User: The target is a bacterial PadR family transcriptional regulator.

Target sequence: MKSKLERRMFLGFIYIHILHHALEAPIYGSWMIEELREHGYDMSAGTLYPILHRMEDEGLLETEKVIVNAHQRIHYQCTPFGAQMLQKSKRKLSELLNEI

Starting nanobody sequence: EVQLVESGGGVVQPGGSLRLSCAASGFTVSTNAMYWYRQAAGIERELIASILTSGRTSYVDSVKGRFTISRDNSENTMYLQMNSLRAEDTGLYYCAKSDESAVRDRPSGDNAKYWGQGTLVTVSS

Co-folded model of the target and the binder:
Amino acid sequence: MKSKLERRMFLGFIYIHILHHALEAPIYGSWMIEELREHGYDMSAGTLYPILHRMEDEGLLETEKVIVNAHQRIHYQCTPFGAQMLQKSKRKLSELLNEI
Amino acid sequence: EVQLVESGGGVVQPGGSLRLSCAASGFTVSTNAMYWYRQAAGIERELIASILTSGRTSYVDSVKGRFTISRDNSENTMYLQMNSLRAEDTGLYYCAKSDESAVRDRPSGDNAKYWGQGTLVTVSS
Repeated sequence: MKSKLERRMFLGFIYIHILHHALEAPIYGSWMIEELREHGYDMSAGTLYPILHRMEDEGLLETEKVIVNAHQRIHYQCTPFGAQMLQKSKRKLSELLNEI
Repeated sequence: EVQLVESGGGVVQPGGSLRLSCAASGFTVSTNAMYWYRQAAGIERELIASILTSGRTSYVDSVKGRFTISRDNSENTMYLQMNSLRAEDTGLYYCAKSDESAVRDRPSGDNAKYWGQGTLVTVSS
């Protein structure tokens, strides 16, 4: 039963996780996979990277290539629009929690 | 020790301009993503502008075209040039930097950012 239903229910929470972390500090894909796993989201690279790419296309994230230990890595950072959407989402979550 | 000190706030009429400064110490502005936030009375802080280590800038729509974030690496200072100011721009303006170490060992919460004390901008007729 974890299939498409769980994906639909949790995608919004995953967006919020990503925006929260990317606002606090730069993130990269493999780091985010491990962070989500620590919160109970079993996330593959094949699932996460399309989400990150979509969030960049939507203007929520922006990217920067950096050199870490002689290797290029893509860092994702939350945009001002992404921060705006995170604040709105947090208000919506607070309203929901107060009702349930 | 990391410190950020905002300055340049003041009272200005609508349509006016101000330039805010964020003097940094304890780190180099060019090697950190840097941010401007504002906070109006009774409202949460709003991220309004960012500048990445590459120099790429981003803005919230309400300030885009009116505000310009920049940095001067020789002065280790970030700026916010605010033009065509409006009453809704009134608020306390903060600069911030990300804590790059938090990517590896982040605890939940707000310890990933360093903040200044803020500088007040009042736009009134």

Model: All structures and binding effects here are computed predictions, not measurements.

User: Numbering each chain sequentially, the first swap is Pro107→Lys in the binder's CDR3. The starting design has no reliable pose to show what the proline touches. Where does the variant land relative to it?

Model: Far above it in the predictions, making this the working design. Lys107 only grazes target Glu24, so the gain may come from removing proline's constraint on the loop.

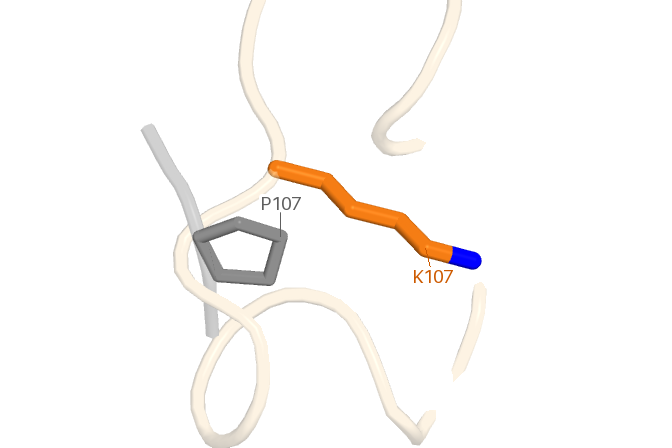
Pro107→Lys, with the old binder overlaid on the new pose: the old side chain is gray, the new one orange, and target residues, blue in these close-ups, are too distant to appear. In every panel, a dashed line is a polar contact in that particular model; some don't hold up in repeat predictions, and the text doesn't count them.

User: Binder Val103, in CDR3, rests against target Ala25 and Trp31, and its backbone hydrogen-bonds to Trp31. Does Val103→Trp retain less affinity than the working design?

Model: Yes, it is predicted to retain less. Trp103 touches target Ala25, Tyr28 and Trp31, but the backbone bond disappears, as do bonds from binder Ser98 and Gly109 to target Glu24. The bulky ring probably displaces the loop.

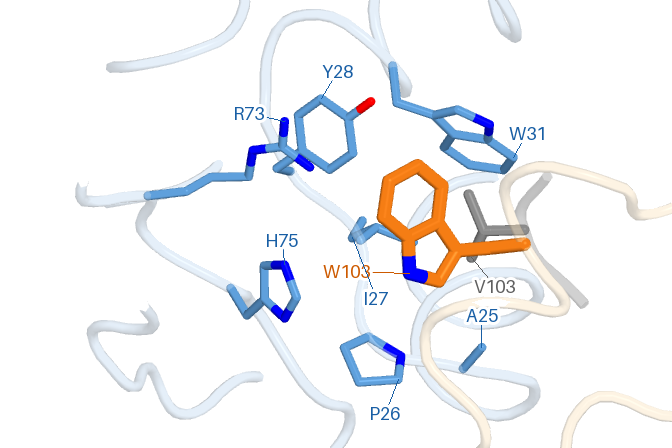
Val103→Trp among target residues including Ala25, Tyr28 and Trp31.

User: Binder Tyr59, in CDR2, brushes target Pro80. Does Tyr59→Leu lose affinity?

Model: No, predicted affinity is preserved. Leucine brushes Pro80 too, suggesting that the aromatic ring adds little. With no gain, the swap is not kept.

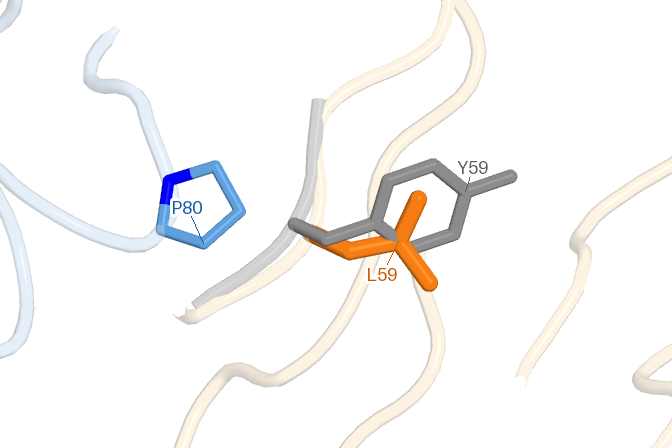
Tyr59→Leu beside target Pro80.

User: Binder Ser58, in CDR2, hydrogen-bonds to target Glu62 and lies against Pro80. Would Ser58→Arg outcompete the working design?

Model: No, it is predicted to lose by a wide margin, and no reliable pose emerges. Although arginine's charge complements Glu62, it may be too large for the space serine occupies.

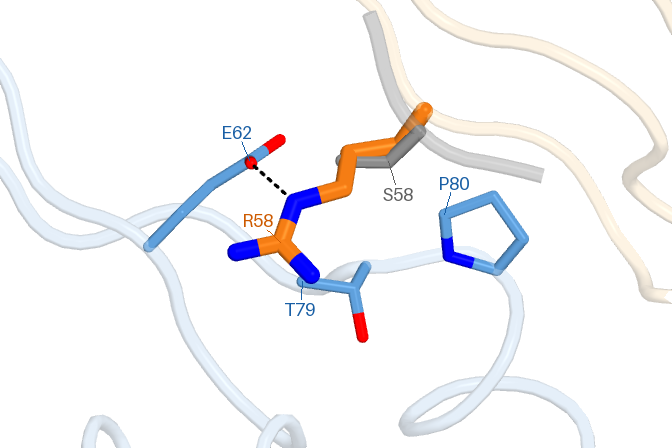
Ser58→Arg with target Glu62, Thr79 and Pro80.

User: Binder Leu52, in CDR2, sits against target Glu62 and Glu64. Where does Leu52→Met land relative to the working design?

Model: On par in the predictions, so leucine stays. Methionine keeps both contacts and reaches target Gln77. Binder Arg56 gains a hydrogen bond to the target's Thr63 backbone, while binder Ser54 loses its backbone bond to Glu64. Either nonpolar side chain seems able to cover this strand.

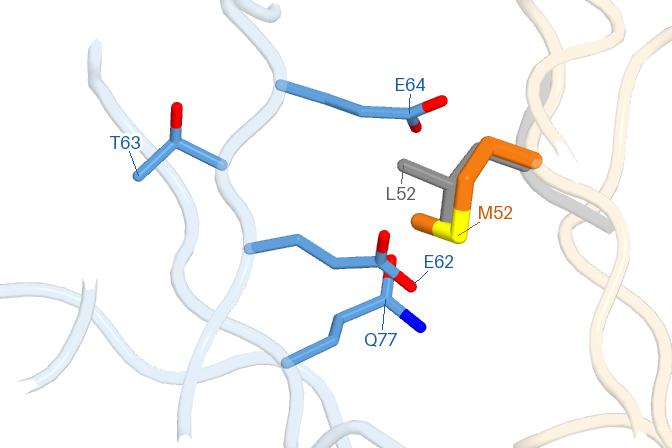
Leu52→Met with target Glu62, Thr63, Glu64 and Gln77.

User: Binder Lys107 only skims target Glu24. Does Lys107→Thr retain less affinity than the working design?

Model: No, it is predicted to retain about the same, and lysine stays. Threonine makes no lasting target contact, and binder Gly109 loses its backbone bond to Glu24. This supports the idea that the earlier gain comes from removing proline rather than adding charge.

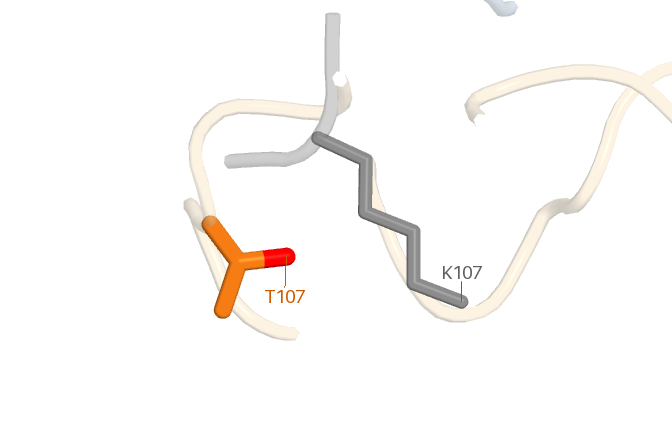
Lys107→Thr, with the old binder overlaid on the new pose and no target residue near enough to draw.

User: Binder Lys113, in CDR3, hydrogen-bonds to the target too, but the next swap returns to binder Ser58, with its bond to target Glu62 and contact with Pro80. Does Ser58→Glu lose affinity?

Model: Yes, much of the predicted affinity is lost, along with any dependable pose. Glutamate probably crowds the site and puts a repelling charge beside Glu62 in place of a hydrogen-bond donor.

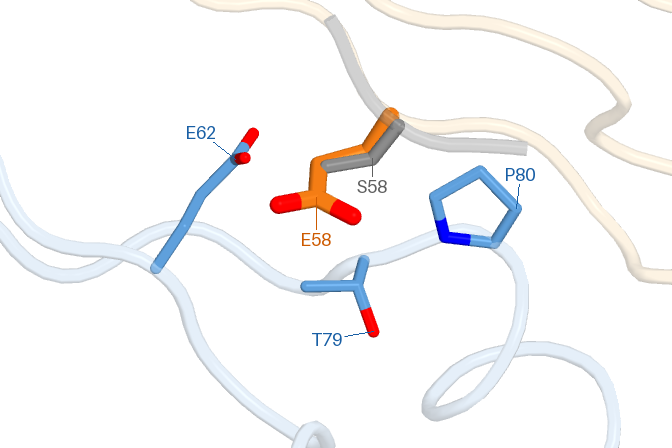
Ser58→Glu with target Glu62, Thr79 and Pro80.

User: Binder Lys113 bonds to the backbone of target Leu23 and Glu24. Would Lys113→Leu outcompete the working design?

Model: No, it is expected to lose heavily, and its placement becomes uncertain. Lysine's amino group likely suits the backbone carbonyls exposed at the end of this target helix, and leucine's side chain cannot bond to them.

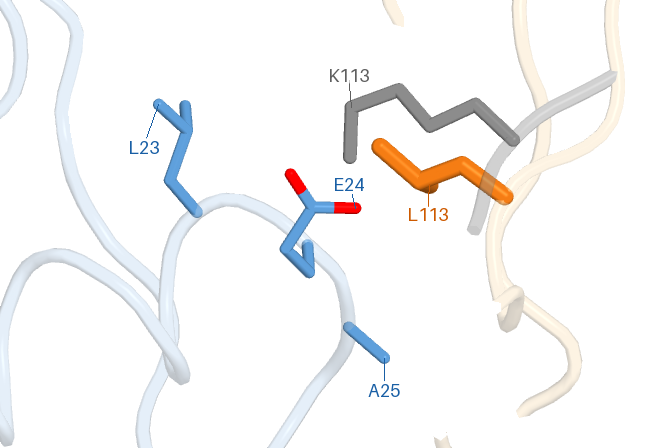
Lys113→Leu with target Leu23, Glu24 and Ala25.

User: Binder Leu52 covers target Glu62 and Glu64. Where does Leu52→Arg land relative to the working design?

Model: Far below it in the predictions, without a trustworthy pose. Nearby glutamates do not guarantee a place for positive charge. Leucine may be covering their nonpolar stems, a fit that arginine could disrupt.

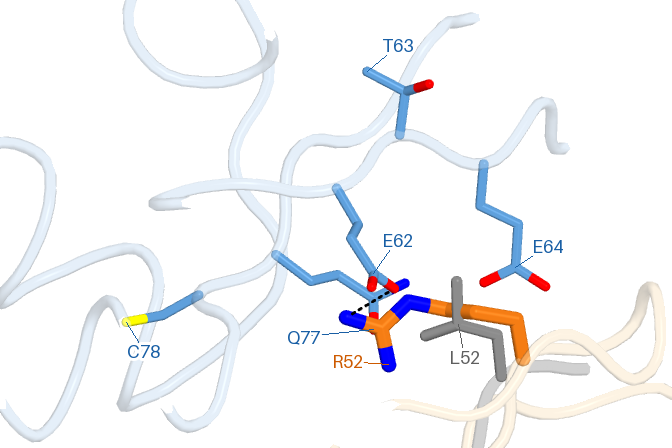
Leu52→Arg among target residues including Glu62, Glu64 and Gln77.

User: Binder Ser108, in CDR3, makes glancing contact with target Glu24. Does Ser108→Lys retain less affinity than the working design?

Model: No, computed affinity is about the same, and serine stays. Lys108 finds no steady partner, and binder Gly109 and Lys113 both lose their bonds to Glu24. Those bonds appear dispensable, at least while Lys113 still holds target Leu23.

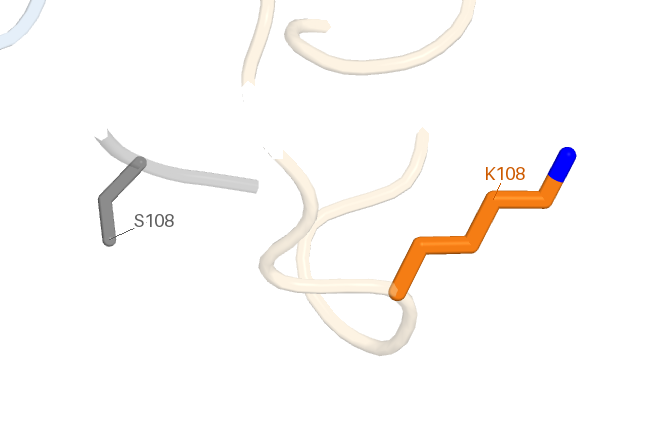
Ser108→Lys, with the old binder overlaid on the new pose and no target residue near enough to draw.

User: Back at binder Ser58, which bonds to target Glu62 and touches Pro80, does Ser58→Ile lose affinity?

Model: Yes, predicted affinity falls sharply, and no convincing pose remains. Isoleucine might suit a proline ring, but it adds branched bulk and lacks a hydroxyl. Positive, negative and nonpolar replacements all fare badly, suggesting that serine's small size, its hydroxyl or both matter.

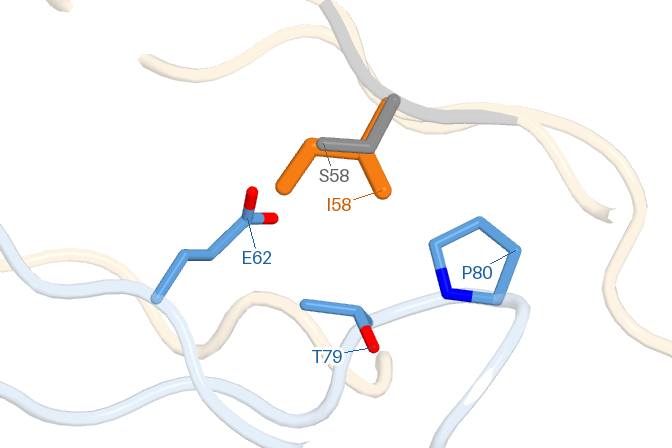
Ser58→Ile, overlaid on the earlier design's pose, with target Glu62, Thr79 and Pro80.

User: Binder Lys113 donates hydrogen bonds to the target backbone at Leu23 and Glu24. Would Lys113→Glu outcompete the working design?

Model: No, it is predicted to trail far behind, with no settled pose. Like leucine, glutamate cannot donate those bonds, and its negative charge is probably unwelcome near the carbonyls.

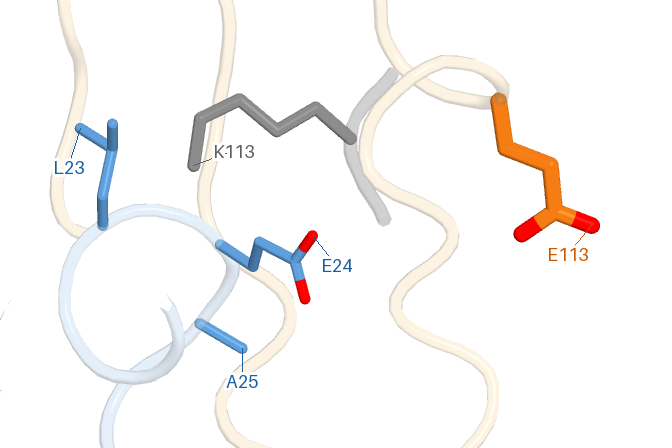
Lys113→Glu, overlaid on the earlier design's pose, with target Leu23, Glu24 and Ala25.

User: Binder Arg56, in CDR2, lightly touches target Glu62 and Thr63. Where does Arg56→Tyr land relative to the working design?

Model: Far below it in predicted binding, and the pose becomes unreliable. Such faint contacts do not explain the drop, though longer-range attraction between arginine and this acidic strand may contribute.

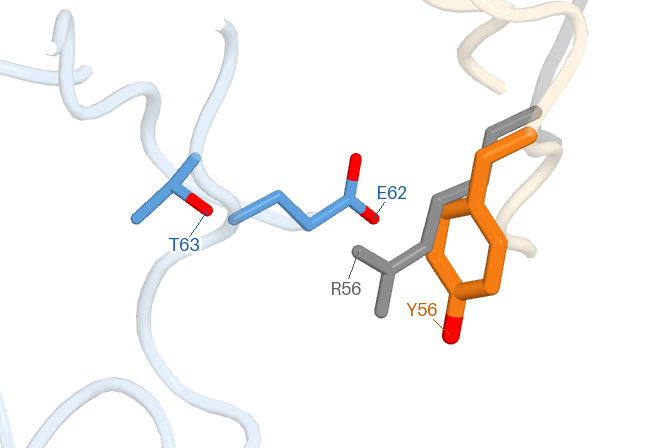
Arg56→Tyr with target Glu62 and Thr63.

User: Returning to binder Leu52, against target Glu62 and Glu64, does Leu52→His retain less affinity than the working design?

Model: Yes, far less by prediction, with no clear placement. Since methionine is tolerated while arginine and histidine are not, the position seems to favor a nonpolar chain.

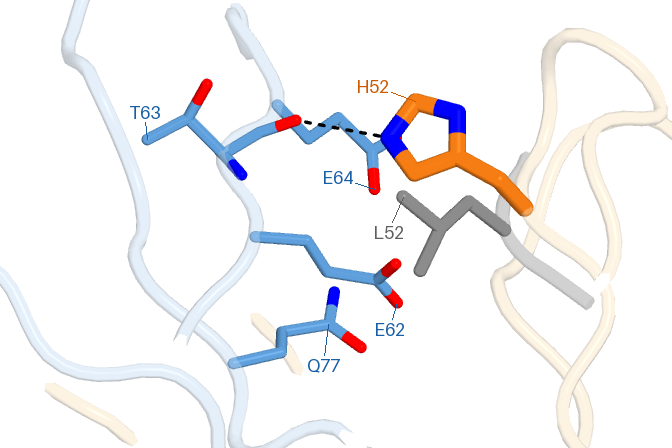
Leu52→His with target Glu62, Thr63, Glu64 and Gln77.

User: Binder Asp99, in CDR3, just reaches target Ala25. Does Asp99→Thr lose affinity?

Model: No, it gains predicted affinity, and Thr99 joins Lys107 in the working design. Threonine only grazes target Ala25 and Pro26, but the loop's other contacts change. Binder Ala102 gains a backbone-to-backbone bond with target Pro26 and meets Trp31, while binder Arg104 settles against target Glu34. Binder Ser98 loses its bond to the target's Glu24 backbone, and binder Val103 lets go of Trp31. The gain may reflect a better-seated loop, or less negative charge near an acidic surface.

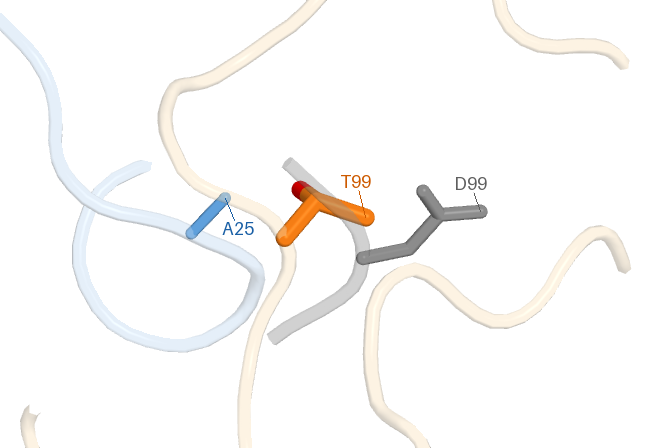
Asp99→Thr beside target Ala25.

User: Binder Ser98, in CDR3, now only skims target Glu24, Ala25 and Pro26. Would Ser98→Tyr outcompete the working design?

Model: Yes, it is predicted to win by a wide margin, and it becomes the working design. Tyr98 hydrogen-bonds to the backbone of target Ala22 and Leu23 and lies against Ala25 and Pro26. Its ring probably covers the loop while carrying a hydroxyl to the helix end.

The pose also shifts, which may supply part of the gain. Binder Arg104 gains a backbone bond to target Arg73, and binder Arg106 bonds to the target's His21 backbone and touches Ala25. Backbone bonds from binder Arg45, Ser54 and Ala102 to target Gln87, Glu64 and Pro26, respectively, are lost.

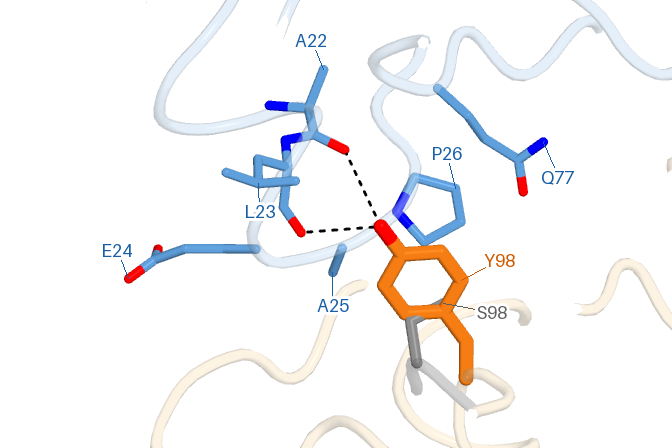
Ser98→Tyr among target residues including Ala22, Leu23, Ala25 and Pro26.

User: Which design comes out best overall?

Model: Ser98→Tyr/Asp99→Thr/Pro107→Lys, which has a confidently modelled interface and is predicted to bind far better than the start.

Its sequence: EVQLVESGGGVVQPGGSLRLSCAASGFTVSTNAMYWYRQAAGIERELIASILTSGRTSYVDSVKGRFTISRDNSENTMYLQMNSLRAEDTGLYYCAKYTESAVRDRKSGDNAKYWGQGTLVTVSS

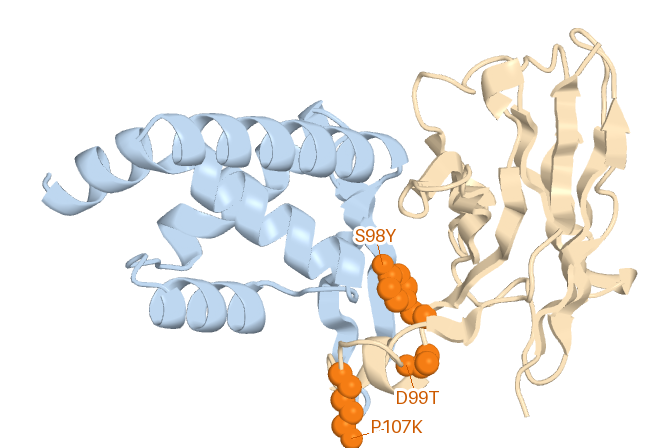
The whole final complex, with the target pale blue, the binder pale orange and the side chains from Ser98→Tyr/Asp99→Thr/Pro107→Lys as orange spheres.

User: What does this target want from a binder?

Model: The predictions favor a hold on two patches. At the target's helix end and loop, from His21 to Pro26, they favor long side chains that donate hydrogen bonds to the backbone: binder Tyr98, Arg106 and Lys113. Arg106 also lies against target Tyr28 and Trp31, while binder Val103 meets target Val66 and, with binder Arg104, makes backbone bonds to target Arg73. Within CDR3, threonine is preferred to aspartate at 99, and lysine or threonine to proline at 107.

Around target Glu62, Glu64 and Pro80, they favor a small serine at binder position 58 and nonpolar leucine or methionine at 52. In the final pose, Ser58 keeps only its Pro80 contact, binder Ser50 and Thr53 bond to the two glutamates, and framework Leu47 and Val60 flank Pro80, though no swap tests those last four positions.

The predictions argue against larger side chains at binder position 58, arginine or histidine at 52, tyrosine at 56, tryptophan at 103, and removing the hydrogen-bond donor at 113.